# Editing a minibinder against Group-specific protein

The target was Group-specific protein: MSSKIRSNIRFENEIYTQIVQLKEGEGFDTFIETVKFLIRLTIISSNNSVEELPLLTYENRFEQTISFHSRFIQYIDDFPFDVKMQLSRNDKINYLCFMGLKEYKTALVQFNEGGEHNEK

The starting binder was: ESTFEYMRRRMPFSSVRQFMLFILLLAFLRKKGVSRRDIRELLEGYRRDVRSKGLNPEEIADAFKRFLKRVAKKYGFYDEFLEFVEDVD

The predicted pose of the binder on its target:
Amino acid sequence: MSSKIRSNIRFENEIYTQIVQLKEGEGFDTFIETVKFLIRLTIISSNNSVEELPLLTYENRFEQTISFHSRFIQYIDDFPFDVKMQLSRNDKINYLCFMGLKEYKTALVQFNEGGEHNEK
Amino acid sequence: ESTFEYMRRRMPFSSVRQFMLFILLLAFLRKKGVSRRDIRELLEGYRRDVRSKGLNPEEIADAFKRFLKRVAKKYGFYDEFLEFVEDVD
């Protein structure tokens, strides 16, 4: 039997803006679905080589309550960020979204590059 | 034009949610070391199923289900993938 964990997540302004832009531009149904998609994409795609993560400031009013399956929260909590400081779950979610936004832009190239991938 | 719109013109999906699953599956196959050639062969099978003209969304969803079943039978990690992408009840 699955269980859900409700978390109130604050988003850094630029990351929030990009998530909204992705949702609106691609026609995703909800902000929450978009967040979960980005997090999953990062966890699946990561070789954990993200060298520079942005400074997170939560000065804005962008927050969202999200229900996560407990197993999904475990994947988030256990993600091996290459940083020495301790990250809150809120910080981790922002970074996973940030990295997912970067991965999304490159993920589709391989779908279309069937046999001629030697260009740039 | 969005990347999703660009890709939808090449391969039909019944919903944005199917498109999201498709992207996650491709990333998952790459992570598991599945070659570009093997991924192309899987995609060709799906394209063959949707090549029929006039497919409605239900028929496209059925073709996508067959695609997922082929991946599951060919690679023993499909249950791992499903567990990871399961959105709770």

All structures and outcomes here were predicted, not measured, and may not reflect real binding.

## Helix 2 and the target's aromatic residues

For the first trial's variant, with binder edits Phe19→Leu, Leu43→Trp and Val85→Glu, predicted affinity declined. In helix 2, Phe19 had rested against target Tyr104, which the smaller leucine only grazed. In helix 3, Trp43 lost leucine's contact with target Phe111. Either loss could have mattered, and the starting binder remained the working design.

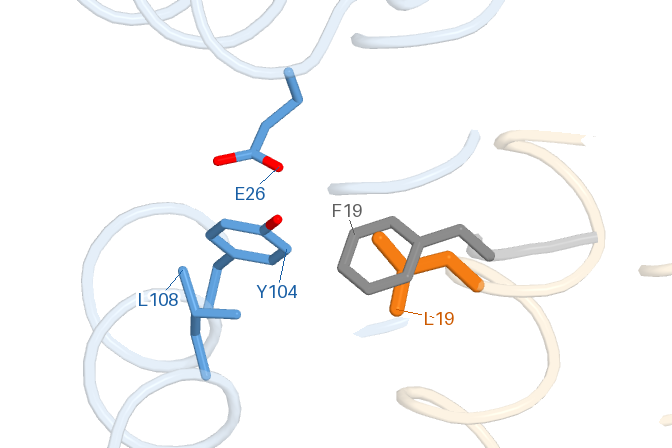
Phe19→Leu near target Glu26, Tyr104 and Leu108, with the old side chain gray, the new one orange and target residues blue. Only one of the repeated predictions is pictured each time, with dashes for its possible hydrogen bonds; the text goes by what most predictions agree on, which may be fewer bonds.

The next trial modeled Val16→Thr, Glu44→Arg and Arg47→Lys, which appeared to enhance binding. Threonine, shaped like valine but carrying a hydroxyl, stayed against target Phe28, while binder Ile39 gained target Phe111. Neither new helix 3 residue held a steady contact, so the cause was unclear. All three edits entered the working design.

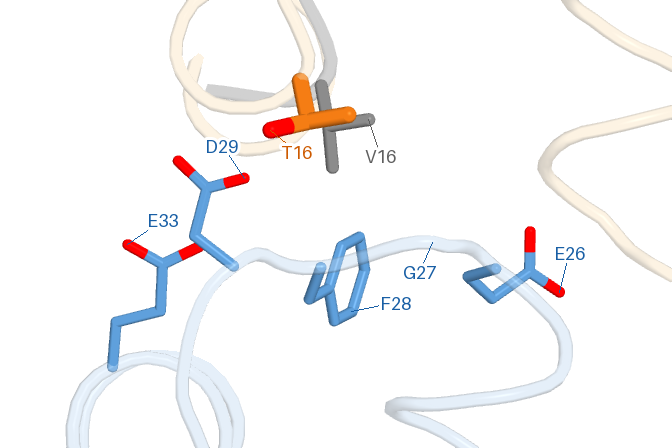
Val16→Thr beside target Glu26, Gly27 and Phe28.

## The binder's ends and the interface rim

Leu43→Ile, Lys73→Arg and Val88→Asp appeared to impair predicted binding. In the tail, Asp88 kept valine's contact with target His69 and added hydrogen bonds to it and to the target's Lys4 backbone. Binder Ile43 only brushed target Phe111, and Arg73 in helix 4 made no lasting contact. These contacts did not explain the decline, and the edits were dropped.

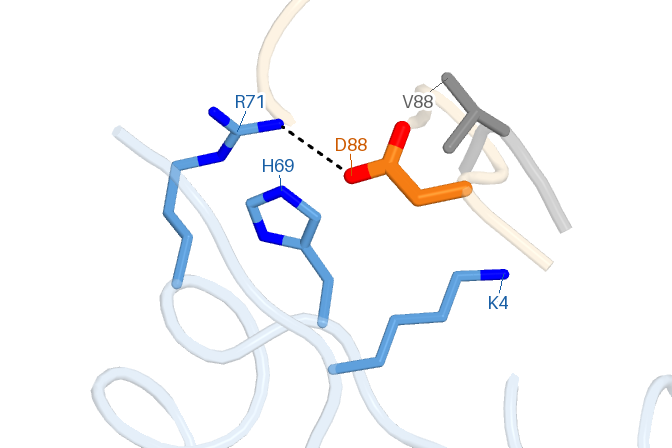
Val88→Asp near target Lys4, His69 and Arg71.

For the Ala27→Asn, Arg40→Lys and Glu86→Asp variant, computed affinity fell. Asn27 in helix 2 gained a hydrogen bond to target Ser45, but binder position 86 lost its backbone hydrogen bond to target Arg40. Placing a polar amide against target Leu41 may also have been costly. None was kept.

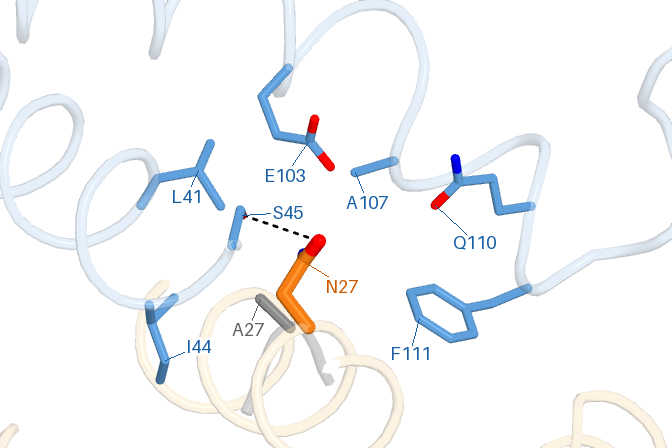
Ala27→Asn near target Leu41, Ile44 and Ser45.

Modeled together, Thr3→Glu, Tyr6→Arg, Lys65→Val and Val88→Asp appeared to weaken binding and were discarded. In helix 1, Glu3 and Arg6 engaged target Asn112, but position 3 gave up target Tyr104 and a backbone hydrogen bond to target Glu26, possibly a poor exchange.

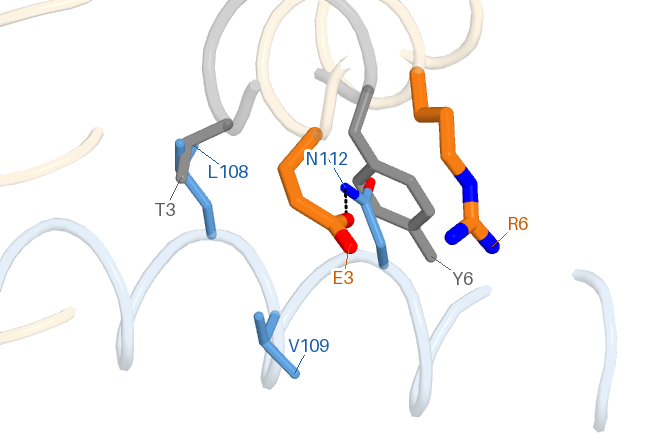
Thr3→Glu and Tyr6→Arg near target Leu108, Val109 and Asn112, with the old binder laid onto the new pose.

Arg10→Val, Met11→Lys and Lys31→Met appeared to impair predicted binding severely and were rejected. Met31 in helix 2 settled against target Ile44, which lysine had only skimmed, while binder positions 10 and 11 still lacked stable contacts. The binder shifted and its Phe19 left target Phe28, but no single edit could be blamed.

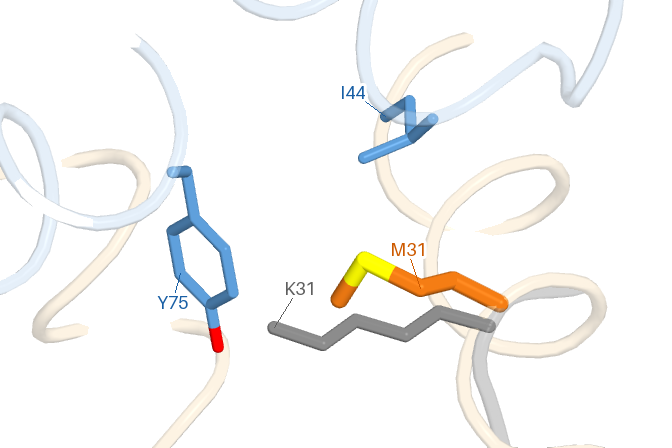
Lys31→Met near target Ile44 and Tyr75, with the old binder laid onto the new pose.

## Around the target's Phe111 and Ile44

For the Arg17→Leu, Leu26→Trp, Phe28→Tyr and Arg30→Asn variant, predicted affinity dropped steeply. Both new aromatic residues in helix 2 kept their predecessors' partners. However, the short, neutral Asn30 lost arginine's salt bridge to target Glu103 and hydrogen bond to target Gln110, which may have contributed. The binder also moved, and the edits were dropped.

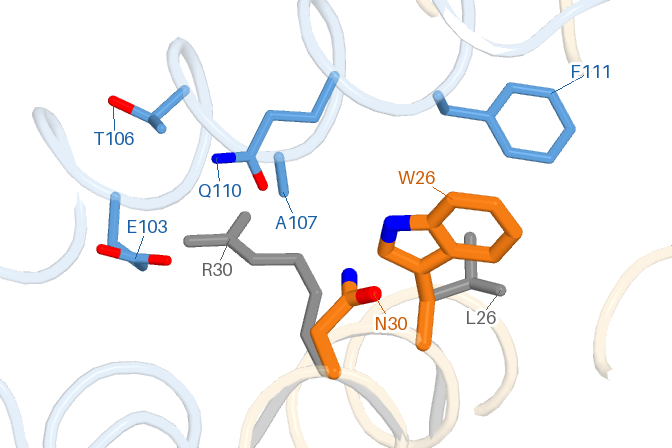
Arg30→Asn and Leu26→Trp near target Glu103, Gln110 and Phe111.

The next trial modeled Phe4→Asp, Leu26→Met, Leu43→Arg and Phe84→Ile, which appeared to enhance binding greatly. Binder positions 4 and 26 released target Glu26 and Phe111, respectively, and the pose changed. Where binder Leu43 had lacked a steady partner, the longer arginine lay against target Gln110 and Phe111 and hydrogen-bonded to the former's backbone. Binder Arg9 gained a salt bridge to target Glu26 and contacts with target Leu108 and Phe111, while Ile84 in helix 5 retained target Ile44 and Tyr75. The arginine contacts plausibly outweighed the losses, and all four edits joined the working design.

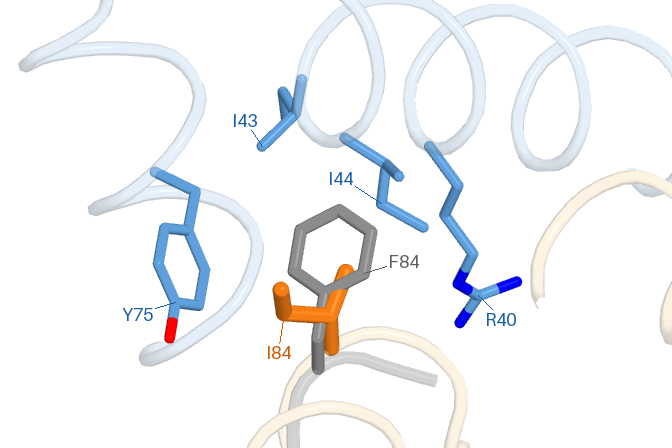
Phe84→Ile near target Arg40, Ile43, Ile44 and Tyr75.

Met20→Phe, Leu24→Phe, Lys31→Val and Glu86→Asp appeared to impair predicted binding badly and were discarded. Binder Met20 and Leu24 had fitted a largely hydrophobic patch around target Phe37. Rigid rings may have crowded it, but the variant could not be placed reliably, so its contacts were unknown.

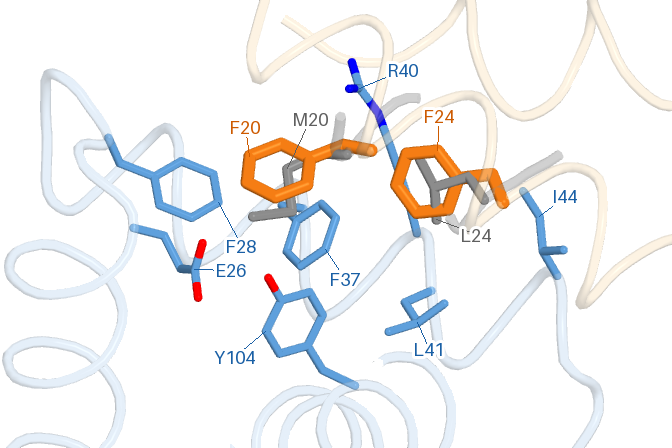
Leu24→Phe and Met20→Phe with target Phe28, Phe37, Leu41 and Ile44.

For the Phe19→Lys, Ile84→Phe and Val88→Asp variant, expected affinity declined. Binder Phe19 had nestled against target Tyr104, Leu108 and Phe111. Lysine instead paired with target Glu26, while binder Arg9 lost its own bridge there. Binder Phe84 regained target Ile43, apparently without compensating, and the working design stood.

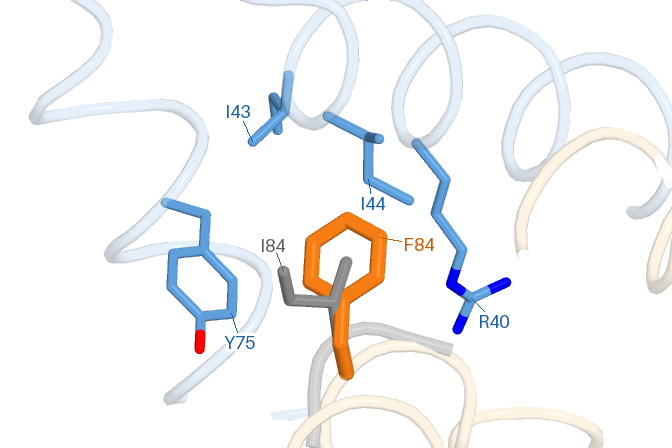
Ile84→Phe near target Arg40, Ile43, Ile44 and Tyr75.

Modeled next were Phe22→Val, Ala27→Tyr, Arg36→Ser and Glu83→Gln, which appeared to weaken binding sharply. Binder Val22 lost target Phe111, and the neutral Gln83 in helix 5 lost the salt bridge to target Arg71. Binder Tyr27 reached target Glu103, Ala107 and Phe111, but its bulk may have forced the accompanying shift in pose. None was kept.

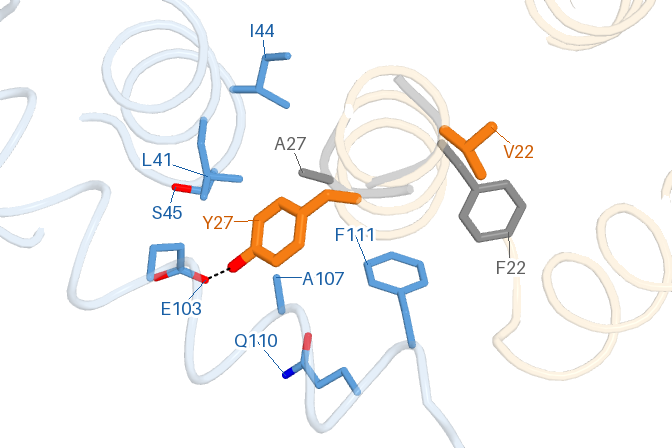
Ala27→Tyr and Phe22→Val near target Ser45, Glu103, Ala107 and Phe111.

Thr16→Val, Leu24→Gln, Arg36→Asn and Asp89→Gln appeared to impair computed binding greatly. Lacking a hydroxyl, binder Val16 lost the hydrogen bonds threonine had by then formed to the backbone of target Glu26 and Gly27. Binder Gln24 lost target Arg40 and Leu41, and its amide probably suited that oily patch poorly. The binder moved, and the edits were rejected.

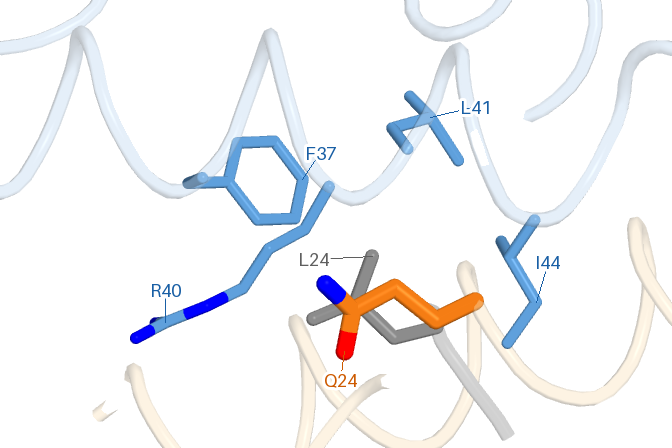
Leu24→Gln near target Phe37, Arg40, Leu41 and Ile44.

For the Phe19→Lys, Arg40→Asn and Arg48→Glu variant, predicted affinity fell, leaving the working design unchanged. Binder Lys19 again traded hydrophobic packing for a salt bridge to target Glu26, and binder Arg9 again lost its bridge. Seeing this with different companion edits suggested that the lysine was responsible.

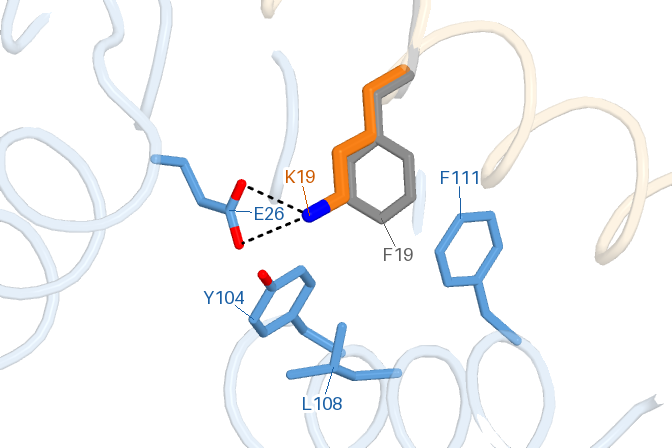
Phe19→Lys near target Glu26, Tyr104, Leu108 and Phe111.

The next trial modeled Phe19→Tyr, Phe22→Tyr, Phe28→Thr and Arg44→Asn, which appeared to impair binding severely. Binder Tyr19 hydrogen-bonded to target Tyr104 but left target Leu108 and Phe111, although binder Tyr22 still met the latter. The binder's small Thr28 scarcely reached target Ile44. Reduced hydrophobic packing was a likely cause, and the edits were dropped.

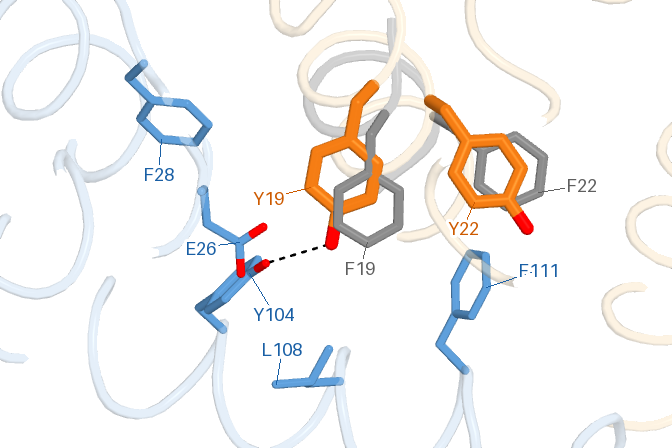
Phe19→Tyr and Phe22→Tyr near target Tyr104, Leu108 and Phe111.

## Helix 3, helix 5 and the tail

Arg30→His, Arg44→His, Glu83→Leu and Glu86→Tyr appeared to weaken predicted binding greatly and were discarded. Binder Leu83 could not keep glutamate's salt bridge to target Arg71, and binder His44 only grazed target Gly114, where arginine had rested. Both trials removing the charge at position 83 fared badly, though neither isolated it.

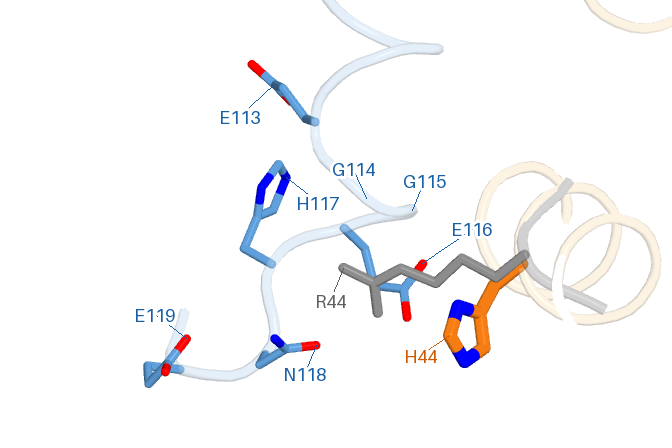
Arg44→His near target Gly114 and Glu116.

For the Arg48→Glu, Ile84→Phe and Val88→Asp variant, predicted affinity held about steady. Binder Asp88 formed salt bridges to target Lys36 and Arg40, and binder Phe84 packed more broadly, but binder Leu24 lost target Ile44. Gains and losses may have canceled, and nothing was adopted. The same edits at 84 and 88 had accompanied Phe19→Lys earlier, further implicating that lysine.

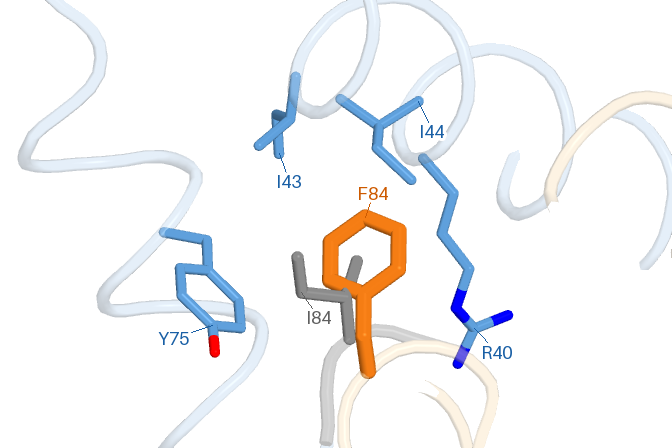
Ile84→Phe beside target Arg40, Ile43, Ile44 and Tyr75.

Modeled together, Tyr46→His, Glu86→Leu and Val88→Asp appeared to impair binding and were not kept. None of the new side chains held a stable target contact. The effect may have been indirect, since binder Arg9 lost target Glu26, Leu108 and Phe111.

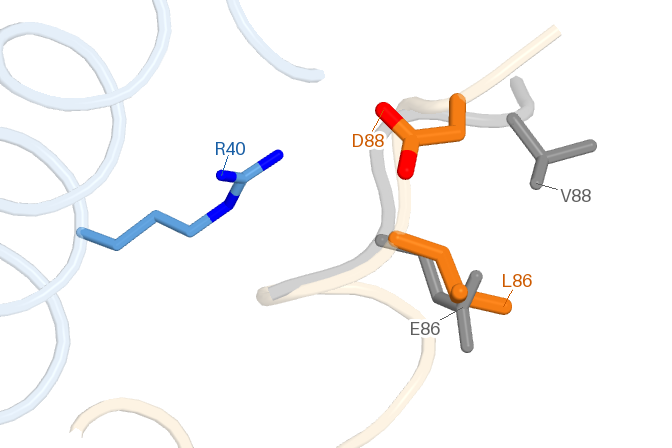
Val88→Asp and Glu86→Leu with target Arg40, the old binder laid onto the new pose.

Arg17→Leu, Arg30→Tyr, Arg40→Lys and Val88→Tyr appeared to reduce predicted binding and were rejected. Binder positions 17 and 30 lost faint contacts with target Glu33 and Gln110. The pose changed and binder Arg9 again lost its partners, perhaps outweighing a new contact between binder Tyr46 and target Phe111.

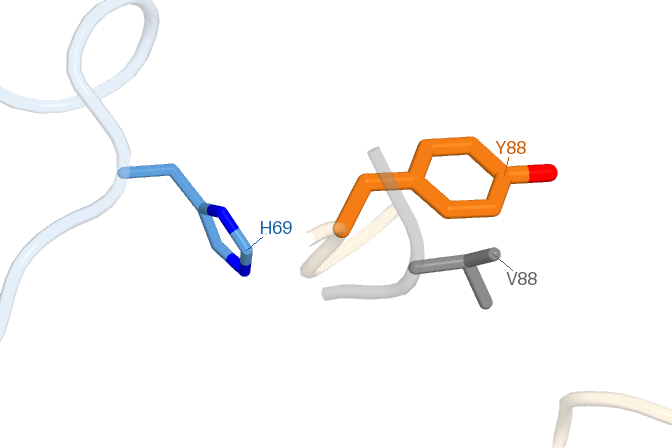
Val88→Tyr with target His69.

## The whole interface

The best design carried Phe4→Asp, Val16→Thr, Leu26→Met, Leu43→Arg, Glu44→Arg, Arg47→Lys and Phe84→Ile. It had a confidently modeled interface and was predicted to bind far better than the start.

Its sequence was: ESTDEYMRRRMPFSSTRQFMLFILLMAFLRKKGVSRRDIRELRRGYKRDVRSKGLNPEEIADAFKRFLKRVAKKYGFYDEFLEIVEDVD

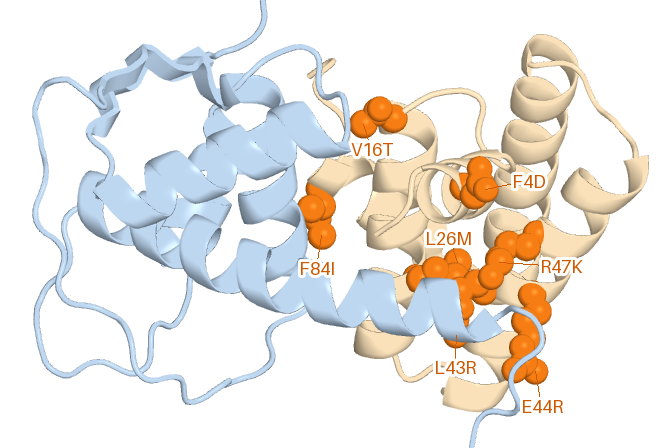
The final complex, with the target pale blue, the binder pale orange and side chains differing from the start as orange spheres.

The predictions favored a hydrophobic face on binder helix 2: Phe19 and Phe22 against target Phe111, Met20 and Leu24 against target Phe37, and Phe28 against target Ile44. At binder position 84, either isoleucine or phenylalanine seemed to suit target Ile44 and Tyr75.

Around that core, they favored polar binder residues: Thr16 to bond with the target backbone, Arg9 and Arg10 to pair with target Glu26, long basic side chains at 43 and 47 to reach target Gln110 and Phe111, and acids at 83 and 87 for target Arg71 and Arg40.

Because edits came in groups, these preferences remained inferences. The predictions argued against replacing binder Phe19, putting rings at 20 and 24, making 24 polar, enlarging Ala27 or neutralizing Glu83. They also disfavored new polar contacts that came at the expense of core packing.